An arginine on a loop of the target, an RHS repeat domain-containing protein from Escherichia coli, offers a binder several kinds of contact at once: a positive charge, hydrogen-bond donors and a long aliphatic stem. The binder here is an 87-residue minibinder of two helices joined by a loop. All structures are computed, and every effect on binding is a prediction drawn from them rather than a measurement.

Target sequence: GRRTEYGLKRRTEYGLNVVSGDITDITTPDGRETKFYYNDGNQLTAVVSPDGLESRREYDEPGRLVSETSRSGETVRYRYDDAHSELPATTTDATGSTRQMTWSRYGQLLAFTDCSGYQTRYEYD

Starting binder: MSEKERRRREKEEKLEMIEELYNVVMDGFERIMPELINALLEVMNKRSKLAKKEKKDLQKIIKELIEIKKKVEEKFKKEFEKVKKED

The two are predicted to dock like this:
Amino acid sequence: GRRTEYGLKRRTEYGLNVVSGDITDITTPDGRETKFYYNDGNQLTAVVSPDGLESRREYDEPGRLVSETSRSGETVRYRYDDAHSELPATTTDATGSTRQMTWSRYGQLLAFTDCSGYQTRYEYD
Amino acid sequence: MSEKERRRREKEEKLEMIEELYNVVMDGFERIMPELINALLEVMNKRSKLAKKEKKDLQKIIKELIEIKKKVEEKFKKEFEKVKKED
């Protein structure tokens, strides 16, 4: 049969902050939109899904990640023992279980203590 | 077959060809862009100073691809409409 209709179908579109280069939104052809939000340091603080649910991230003053909250509302928290360290010393999951890490000056994991207090140590040459 | 009918068939063949090429090119962007966005989000989770340069490089690549994608779309649309309006 002869075709009488022709058209170019839309594809997924992407929005950017022109200055920072950060992705700000993604829109699928059906109009569903995901939005990305950032702090003044251009670090991702929120992602809002088309259904309105969001994930969140929080940072301390030096810019280190201190919490992540999933779309389901579960939060993982991070603590740091050294003002110069960007590696977390403590991680606390959504159930409140805490794990501890010790790091070498080269960023290698030296020790891991699970929520029961059992410690595994690692050796590097 | 009349001359008018021949010209109409040729026009329809041109429109179909433009449409097919558009779909091939744009489906390519549809496949690659989510992979690059996911890679960028993964780099943003890294804690090393090297990750800041990796983030900036990926952002530049993604920005350039989005701009190219827009230019390709516009070029196909202009050619498509031009052919559609030919006598």

That arginine, Arg11, is met by Asn23, Met26, Asp27 and Glu30 of the binder's first helix. Earlier in this helix, glutamates pair with target Arg2 and Arg3; further along, nonpolar side chains cover target Tyr14 and Phe36. The binder's loop reaches target Leu44 and Arg57, and its second helix runs back past target Asp22 and Leu16 to Tyr6. Each round alters the best design so far, called the reference, and is judged against it.

The first round changes binder Phe80 to Gln, in the second helix, and gives a poorer predicted binder. The phenyl ring lies against target Tyr6, Gly7 and Leu8, whereas glutamine reaches only Leu8, and binder Glu12 and Leu15 also lose touch with Tyr6. A flexible amide probably cannot organize this patch as a broad nonpolar ring does. Phe80 stays.

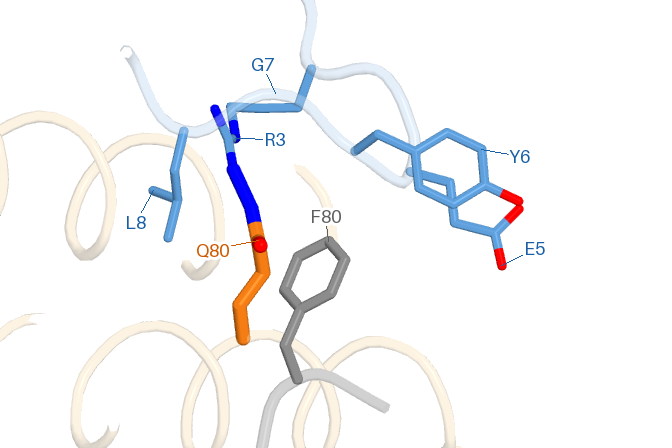
Phe80 to Gln, with the old side chain in gray, the new one in orange and target residues, including Tyr6, Gly7 and Leu8, in blue. Each close-up shows one of several predicted models, with close polar atoms joined by dashes; the text follows the consensus of the predictions, so the two can differ.

Changing Glu12 to Lys in the first helix and Arg47 to Tyr in the loop is predicted to impair binding. Glu12 forms a salt bridge with target Arg2, while Arg47 hydrogen-bonds to target Tyr80 and rests against Glu86 and Pro88. Neither replacement finds a lasting partner. Lost charge complementarity at either site could be responsible, and both changes are dropped.

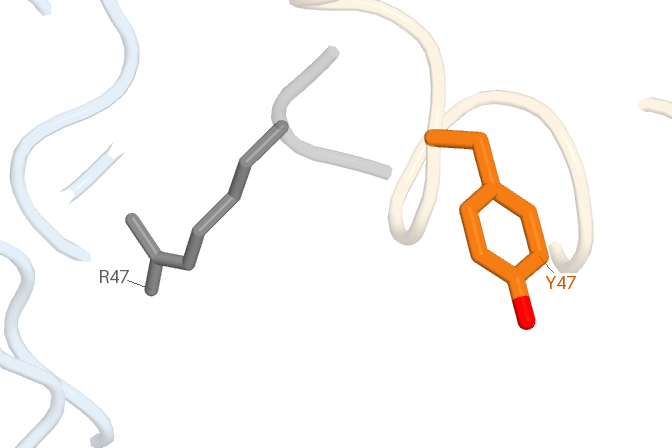
Arg47 to Tyr, with the old binder superposed on the new pose and no target residue near enough to draw.

Tyr22 to Phe with Glu30 to Ser, both in the first helix, is strongly disfavored by the calculation. In the reference, Tyr22 hydrogen-bonds to the backbone of target Lys9, and Glu30 to both backbone and side chain of target Thr12. Phenylalanine lacks the hydroxyl and serine has little reach, so both anchors may fail. The variant cannot be placed reliably on the target, however, and its contacts are unknown.

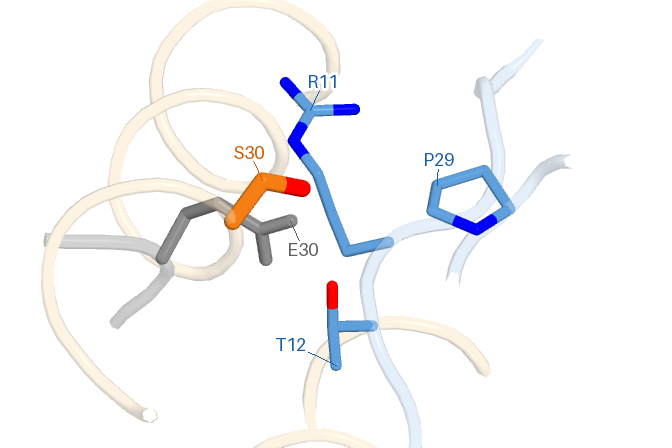
Glu30 to Ser near target Arg11, Thr12 and Pro29, with the variant superposed on the earlier design's pose.

In the binder's loop, Asn45 to Gly is predicted to be neutral. The asparagine's hydrogen bond to target Arg57 gives way to a glancing contact, suggesting that this bond contributes little on balance. The starting design remains the reference.

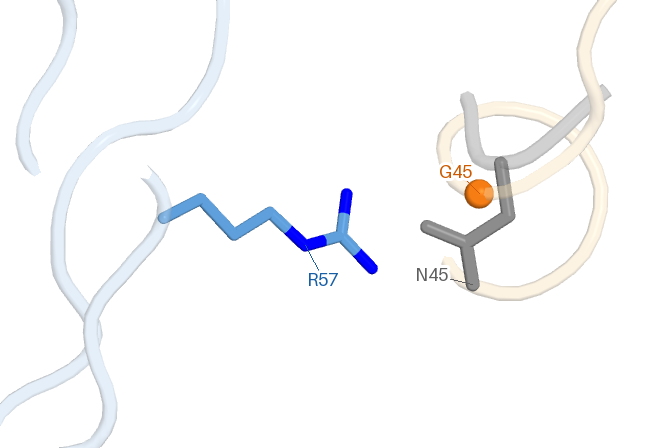
Asn45 to Gly beside target Arg57.

A variant carrying Met44 to Leu and Asn45 to Tyr is expected to be a weaker binder. The methionine touches target Leu44, but the shorter, branched leucine makes no persistent contact. The new tyrosine covers target Leu44 instead and bonds through its backbone to Arg57. Although the second helix gains contacts around target Tyr14, binder Arg47 and Lys55 lose hydrogen bonds, so the rearrangement may cost more than it returns.

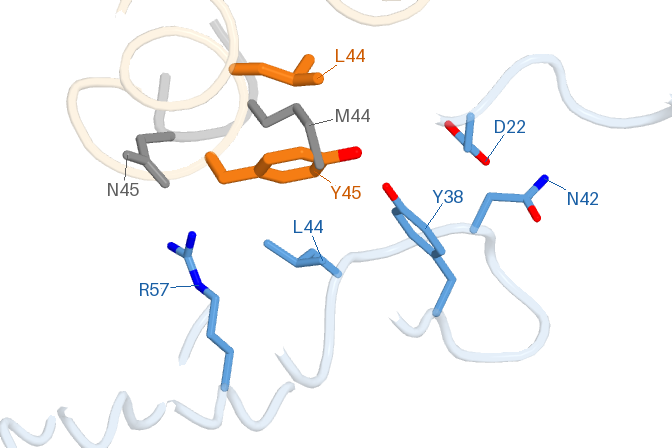
Met44 to Leu and Asn45 to Tyr among target Tyr38, Asn42, Leu44 and Arg57.

The next round changes Glu19 to Leu and Gln59 to Leu, one on each helix, and yields a much poorer predicted binder. Leu19 settles against target Tyr6 and Leu8 but cannot replace the salt bridge to Arg3. Leu59 puts hydrocarbon against target Asp22, where glutamine supplies a hydrogen bond. The bridge from binder Glu12 to target Arg2 also disappears. Depriving charged groups of polar partners is a likely cause, though the two changes cannot be weighed separately.

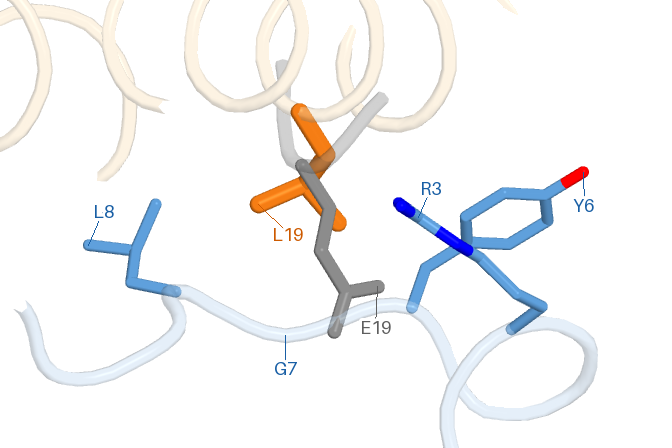
Glu19 to Leu near target Arg3, Tyr6 and Leu8.

Met44 to Asp in the loop, together with Leu50 to Arg in the second helix, is predicted to improve binding. In place of methionine's nonpolar contact, Asp44 hydrogen-bonds to the backbone of target Leu44, despite the nearby negative charge of target Asp22. Binder Arg47 trades its bond to target Tyr80 for one to the backbone of Pro62, and binder Asn45 loses its bond to Arg57. Position 50 has no regular contact before or after, which points to a reseated loop, but an indirect effect of Arg50 remains possible. Both changes enter the reference.

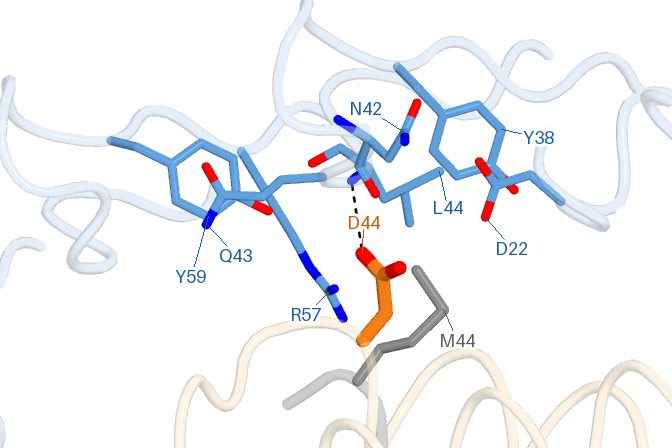
Met44 to Asp among target Asp22, Gln43, Leu44 and Arg57.

Glu73 to Asp, in the second helix, leaves predicted binding about the same. The glutamate only grazes target Arg11, so shortening it sacrifices little. Nearby, binder Glu30 gains a salt bridge to Arg11 and loses a hydrogen bond to target Thr12. The change is not kept.

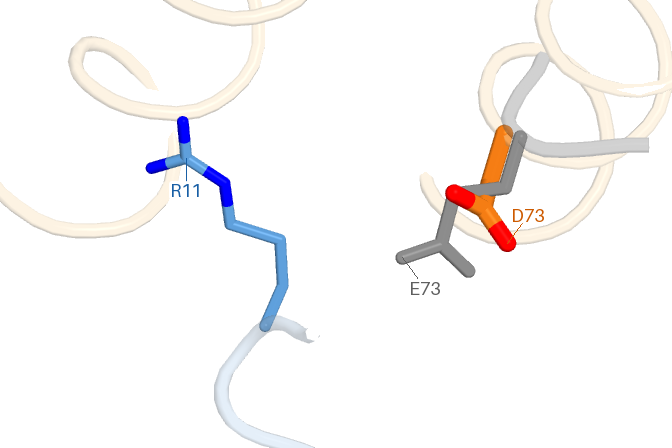
Glu73 to Asp near target Arg11.

Combining Tyr22 to His with Lys55 to Leu is predicted to be deleterious. Histidine still touches target Leu8 but misses the backbone bond to Lys9. On the second helix, leucine forfeits the lysine's salt bridge to target Asp22 and its bond to the backbone of Asn42. Binder Asp44 also loses its bond to target Leu44. Any of these polar losses could matter, and the reference stands.

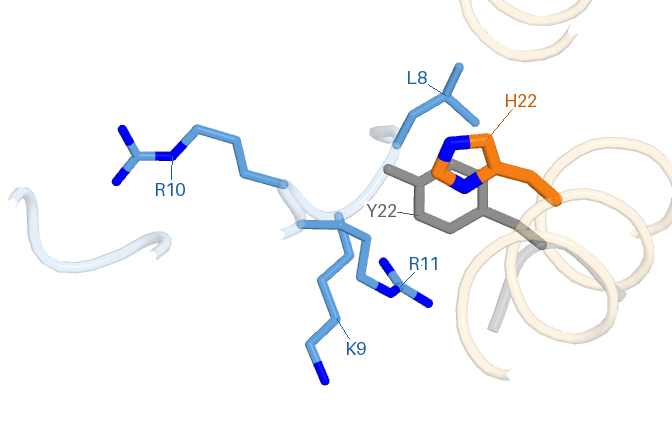
Tyr22 to His beside target Leu8, Lys9, Arg10 and Arg11.

Asn45 to Gly, now tried in the design carrying Asp44 and Arg50, is favored by the calculation. Here the asparagine merely leans on target Arg57, whereas glycine makes a backbone hydrogen bond to target Gln43. Binder Asp44 and Arg47 add packing against target Leu44 and Pro62, respectively. Glycine's conformational freedom plausibly lets the altered loop sit closer. Since the same change is neutral in the starting design, its value appears to depend on its surroundings. Gly45 joins the reference.

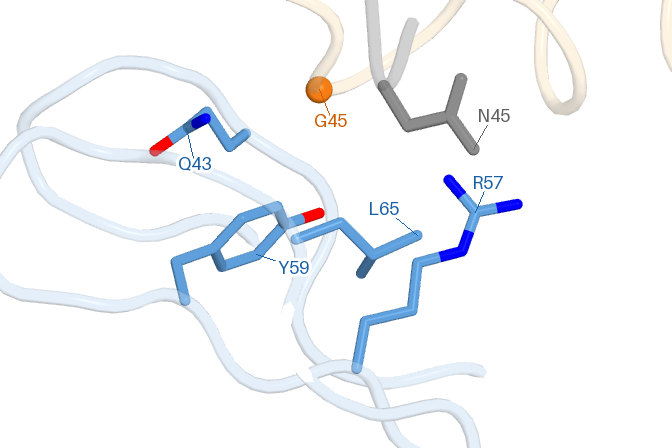
Asn45 to Gly among target Gln43, Arg57, Tyr59 and Leu65.

With Ile66 to Val, in the second helix, the design is expected to bind about as well as the reference. Isoleucine spans Tyr14 and Leu16 on a target strand, while the smaller valine touches only Tyr14. The reach to Leu16 seems dispensable, but Ile66 is retained.

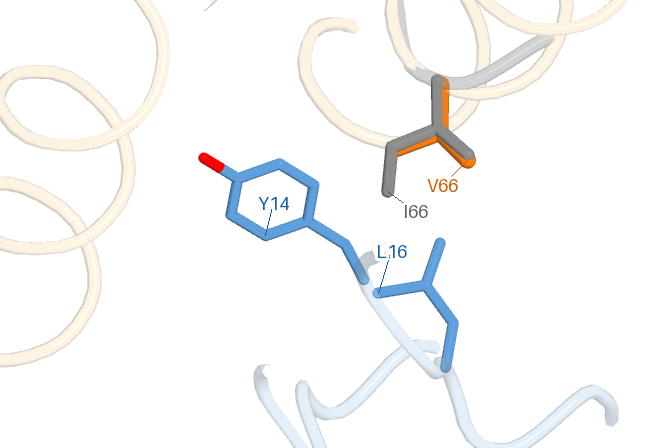
Ile66 to Val against target Tyr14 and Leu16.

The calculation is indifferent to binder Phe80 to Tyr, which is not adopted. The new ring covers target Tyr6, Gly7 and Leu8 as the old one does. Binder Glu12 and Leu15 lose contact with Tyr6, as they do with glutamine at position 80, so the penalty in that earlier round more likely reflects the missing ring than these secondary losses.

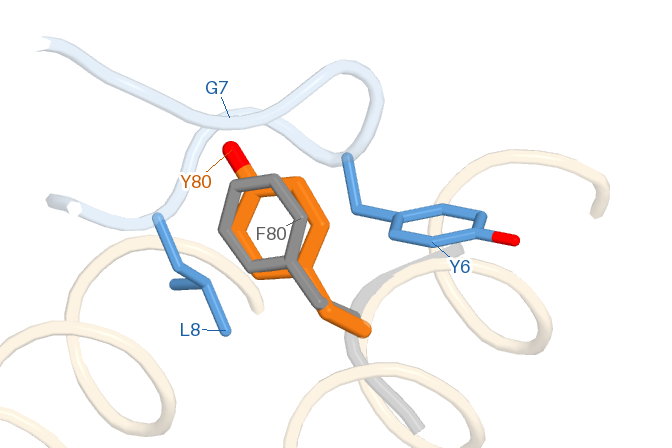
Phe80 to Tyr against target Tyr6, Gly7 and Leu8.

Ile66 to Asn is predicted to have little effect on binding. Asparagine gives up target Leu16 but stays against Tyr14 and hydrogen-bonds to its backbone, which may offset the loss of nonpolar surface. The reference keeps isoleucine.

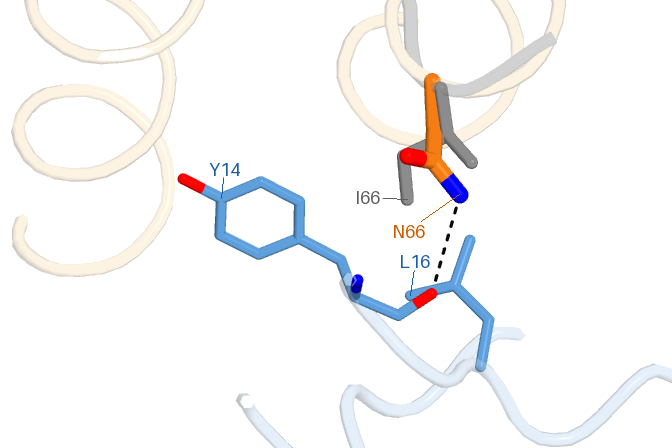
Ile66 to Asn beside target Tyr14 and Leu16.

Reversing a charge in the first helix, Glu16 to Lys, gives a comparable predicted binder. The glutamate rests on target Tyr6 without forming a salt bridge, and the lysine has no settled contact. That packing appears to be minor, and the reference is unchanged.

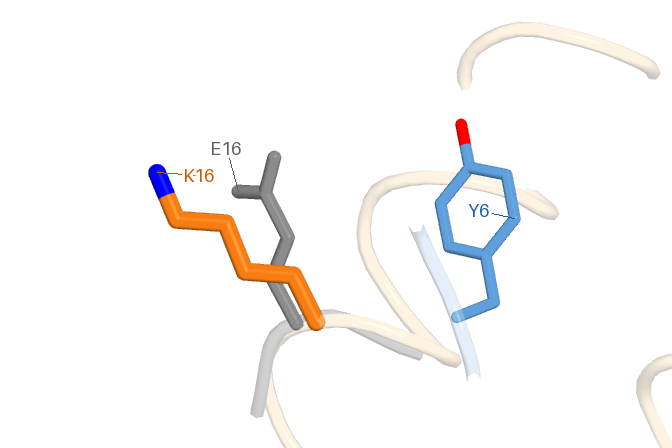
Glu16 to Lys near target Tyr6.

Glu16 to Arg with Leu40 to Val, both in the first helix, is neither favored nor disfavored. Arginine also lets go of target Tyr6, and valine loses only a marginal contact with target Ile23. Binder Leu41 takes over from Asp44 in packing against target Leu44. Both altered positions seem peripheral, and neither change is kept.

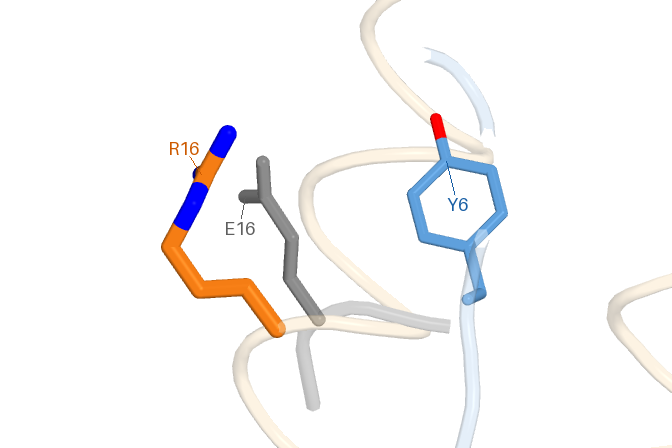
Glu16 to Arg near target Tyr6.

Changing Tyr22 to Val and Asp44 to Met is predicted to impair binding severely. Valine keeps target Leu8 but neither touches nor bonds to Lys9. Methionine lies against target Tyr38, without the aspartate's hydrogen bonds to target Leu44 and Arg57. The variant thus gives up polar anchors in both the first helix and the loop, which may explain the size of the effect. It is discarded.

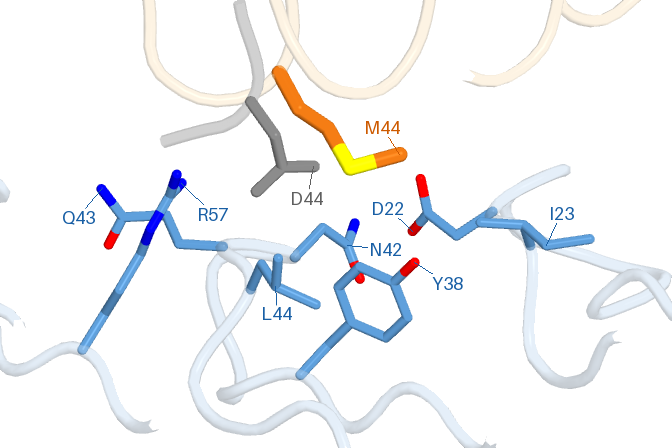
Asp44 to Met among target Asp22, Tyr38, Leu44 and Arg57.

In the second helix, Lys63 to Trp is predicted to be neutral. The lysine and the much larger tryptophan both lie against target Leu16, and the added bulk finds no further partner. Lys63 stays.

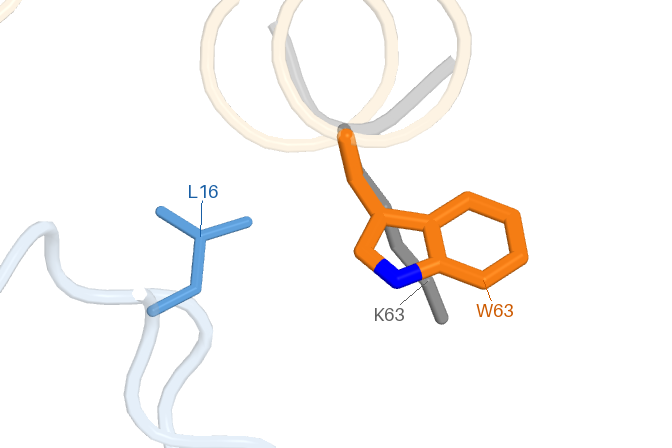
Lys63 to Trp against target Leu16.

Glu12 to Val is expected to make neither a stronger nor a weaker binder, and is not carried forward. Valine loses the salt bridge to target Arg2 and the contact with Tyr6, so these appear optional. The earlier penalty for Lys12 with Tyr47 may therefore come from losing Arg47, or from placing a positive charge near target Arg2.

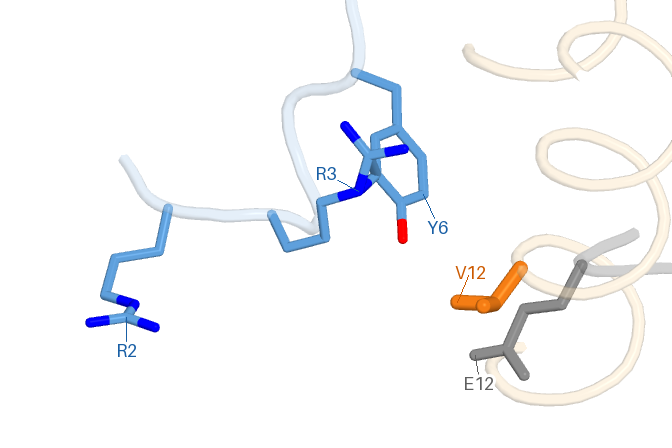
Glu12 to Val near target Arg2, Arg3 and Tyr6.

The best design overall carries Met44 to Asp, Asn45 to Gly and Leu50 to Arg. It is a better predicted binder than the starting design, and its interface is modelled with confidence.

Final binder: MSEKERRRREKEEKLEMIEELYNVVMDGFERIMPELINALLEVDGKRSKRAKKEKKDLQKIIKELIEIKKKVEEKFKKEFEKVKKED

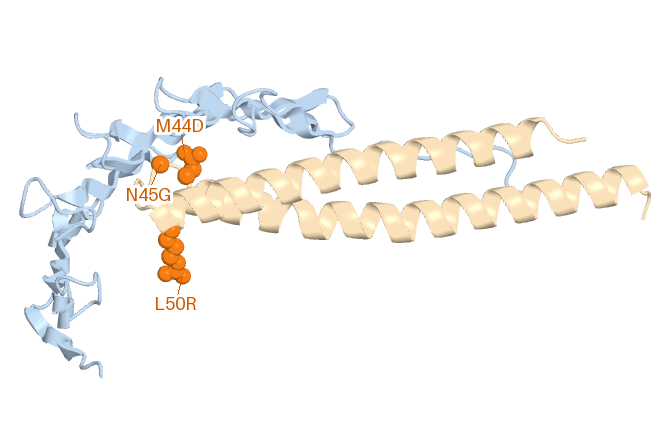
The whole final complex, with the target in pale blue, the binder in pale orange and the side chains that differ from the start as orange spheres.

For this target, the predictions favor a binder that supplies partners for exposed backbone and charged side chains. In the loop, they favor Asp44 bonded to the backbone of target Leu44, tested alongside Arg50, and in that setting glycine at position 45, with Arg47 reaching target Pro62 and Glu86. Along the helices, they favor keeping Glu19 for target Arg3, Tyr22 for the Lys9 backbone, Glu30 for Thr12, and Lys55 and Gln59 for Asp22, although the evidence for each comes from paired changes. Binder position 80 is best served by an aromatic ring over target Tyr6 to Leu8. Binder Asn23, Met26 and Asp27 around target Arg11, and the nonpolar Met33, Ile37 and Leu41 over the target's strands, belong to the modelled interface but remain untested.

Binder positions 16, 40, 63, 66 and 73 tolerate the replacements tried, and position 12 accepts valine, all without predicted gain. What the predictions discourage is replacing the ring at position 80 with a flexible polar chain, and trading the anchoring hydrogen bonds and salt bridges for side chains that are nonpolar or too short to reach.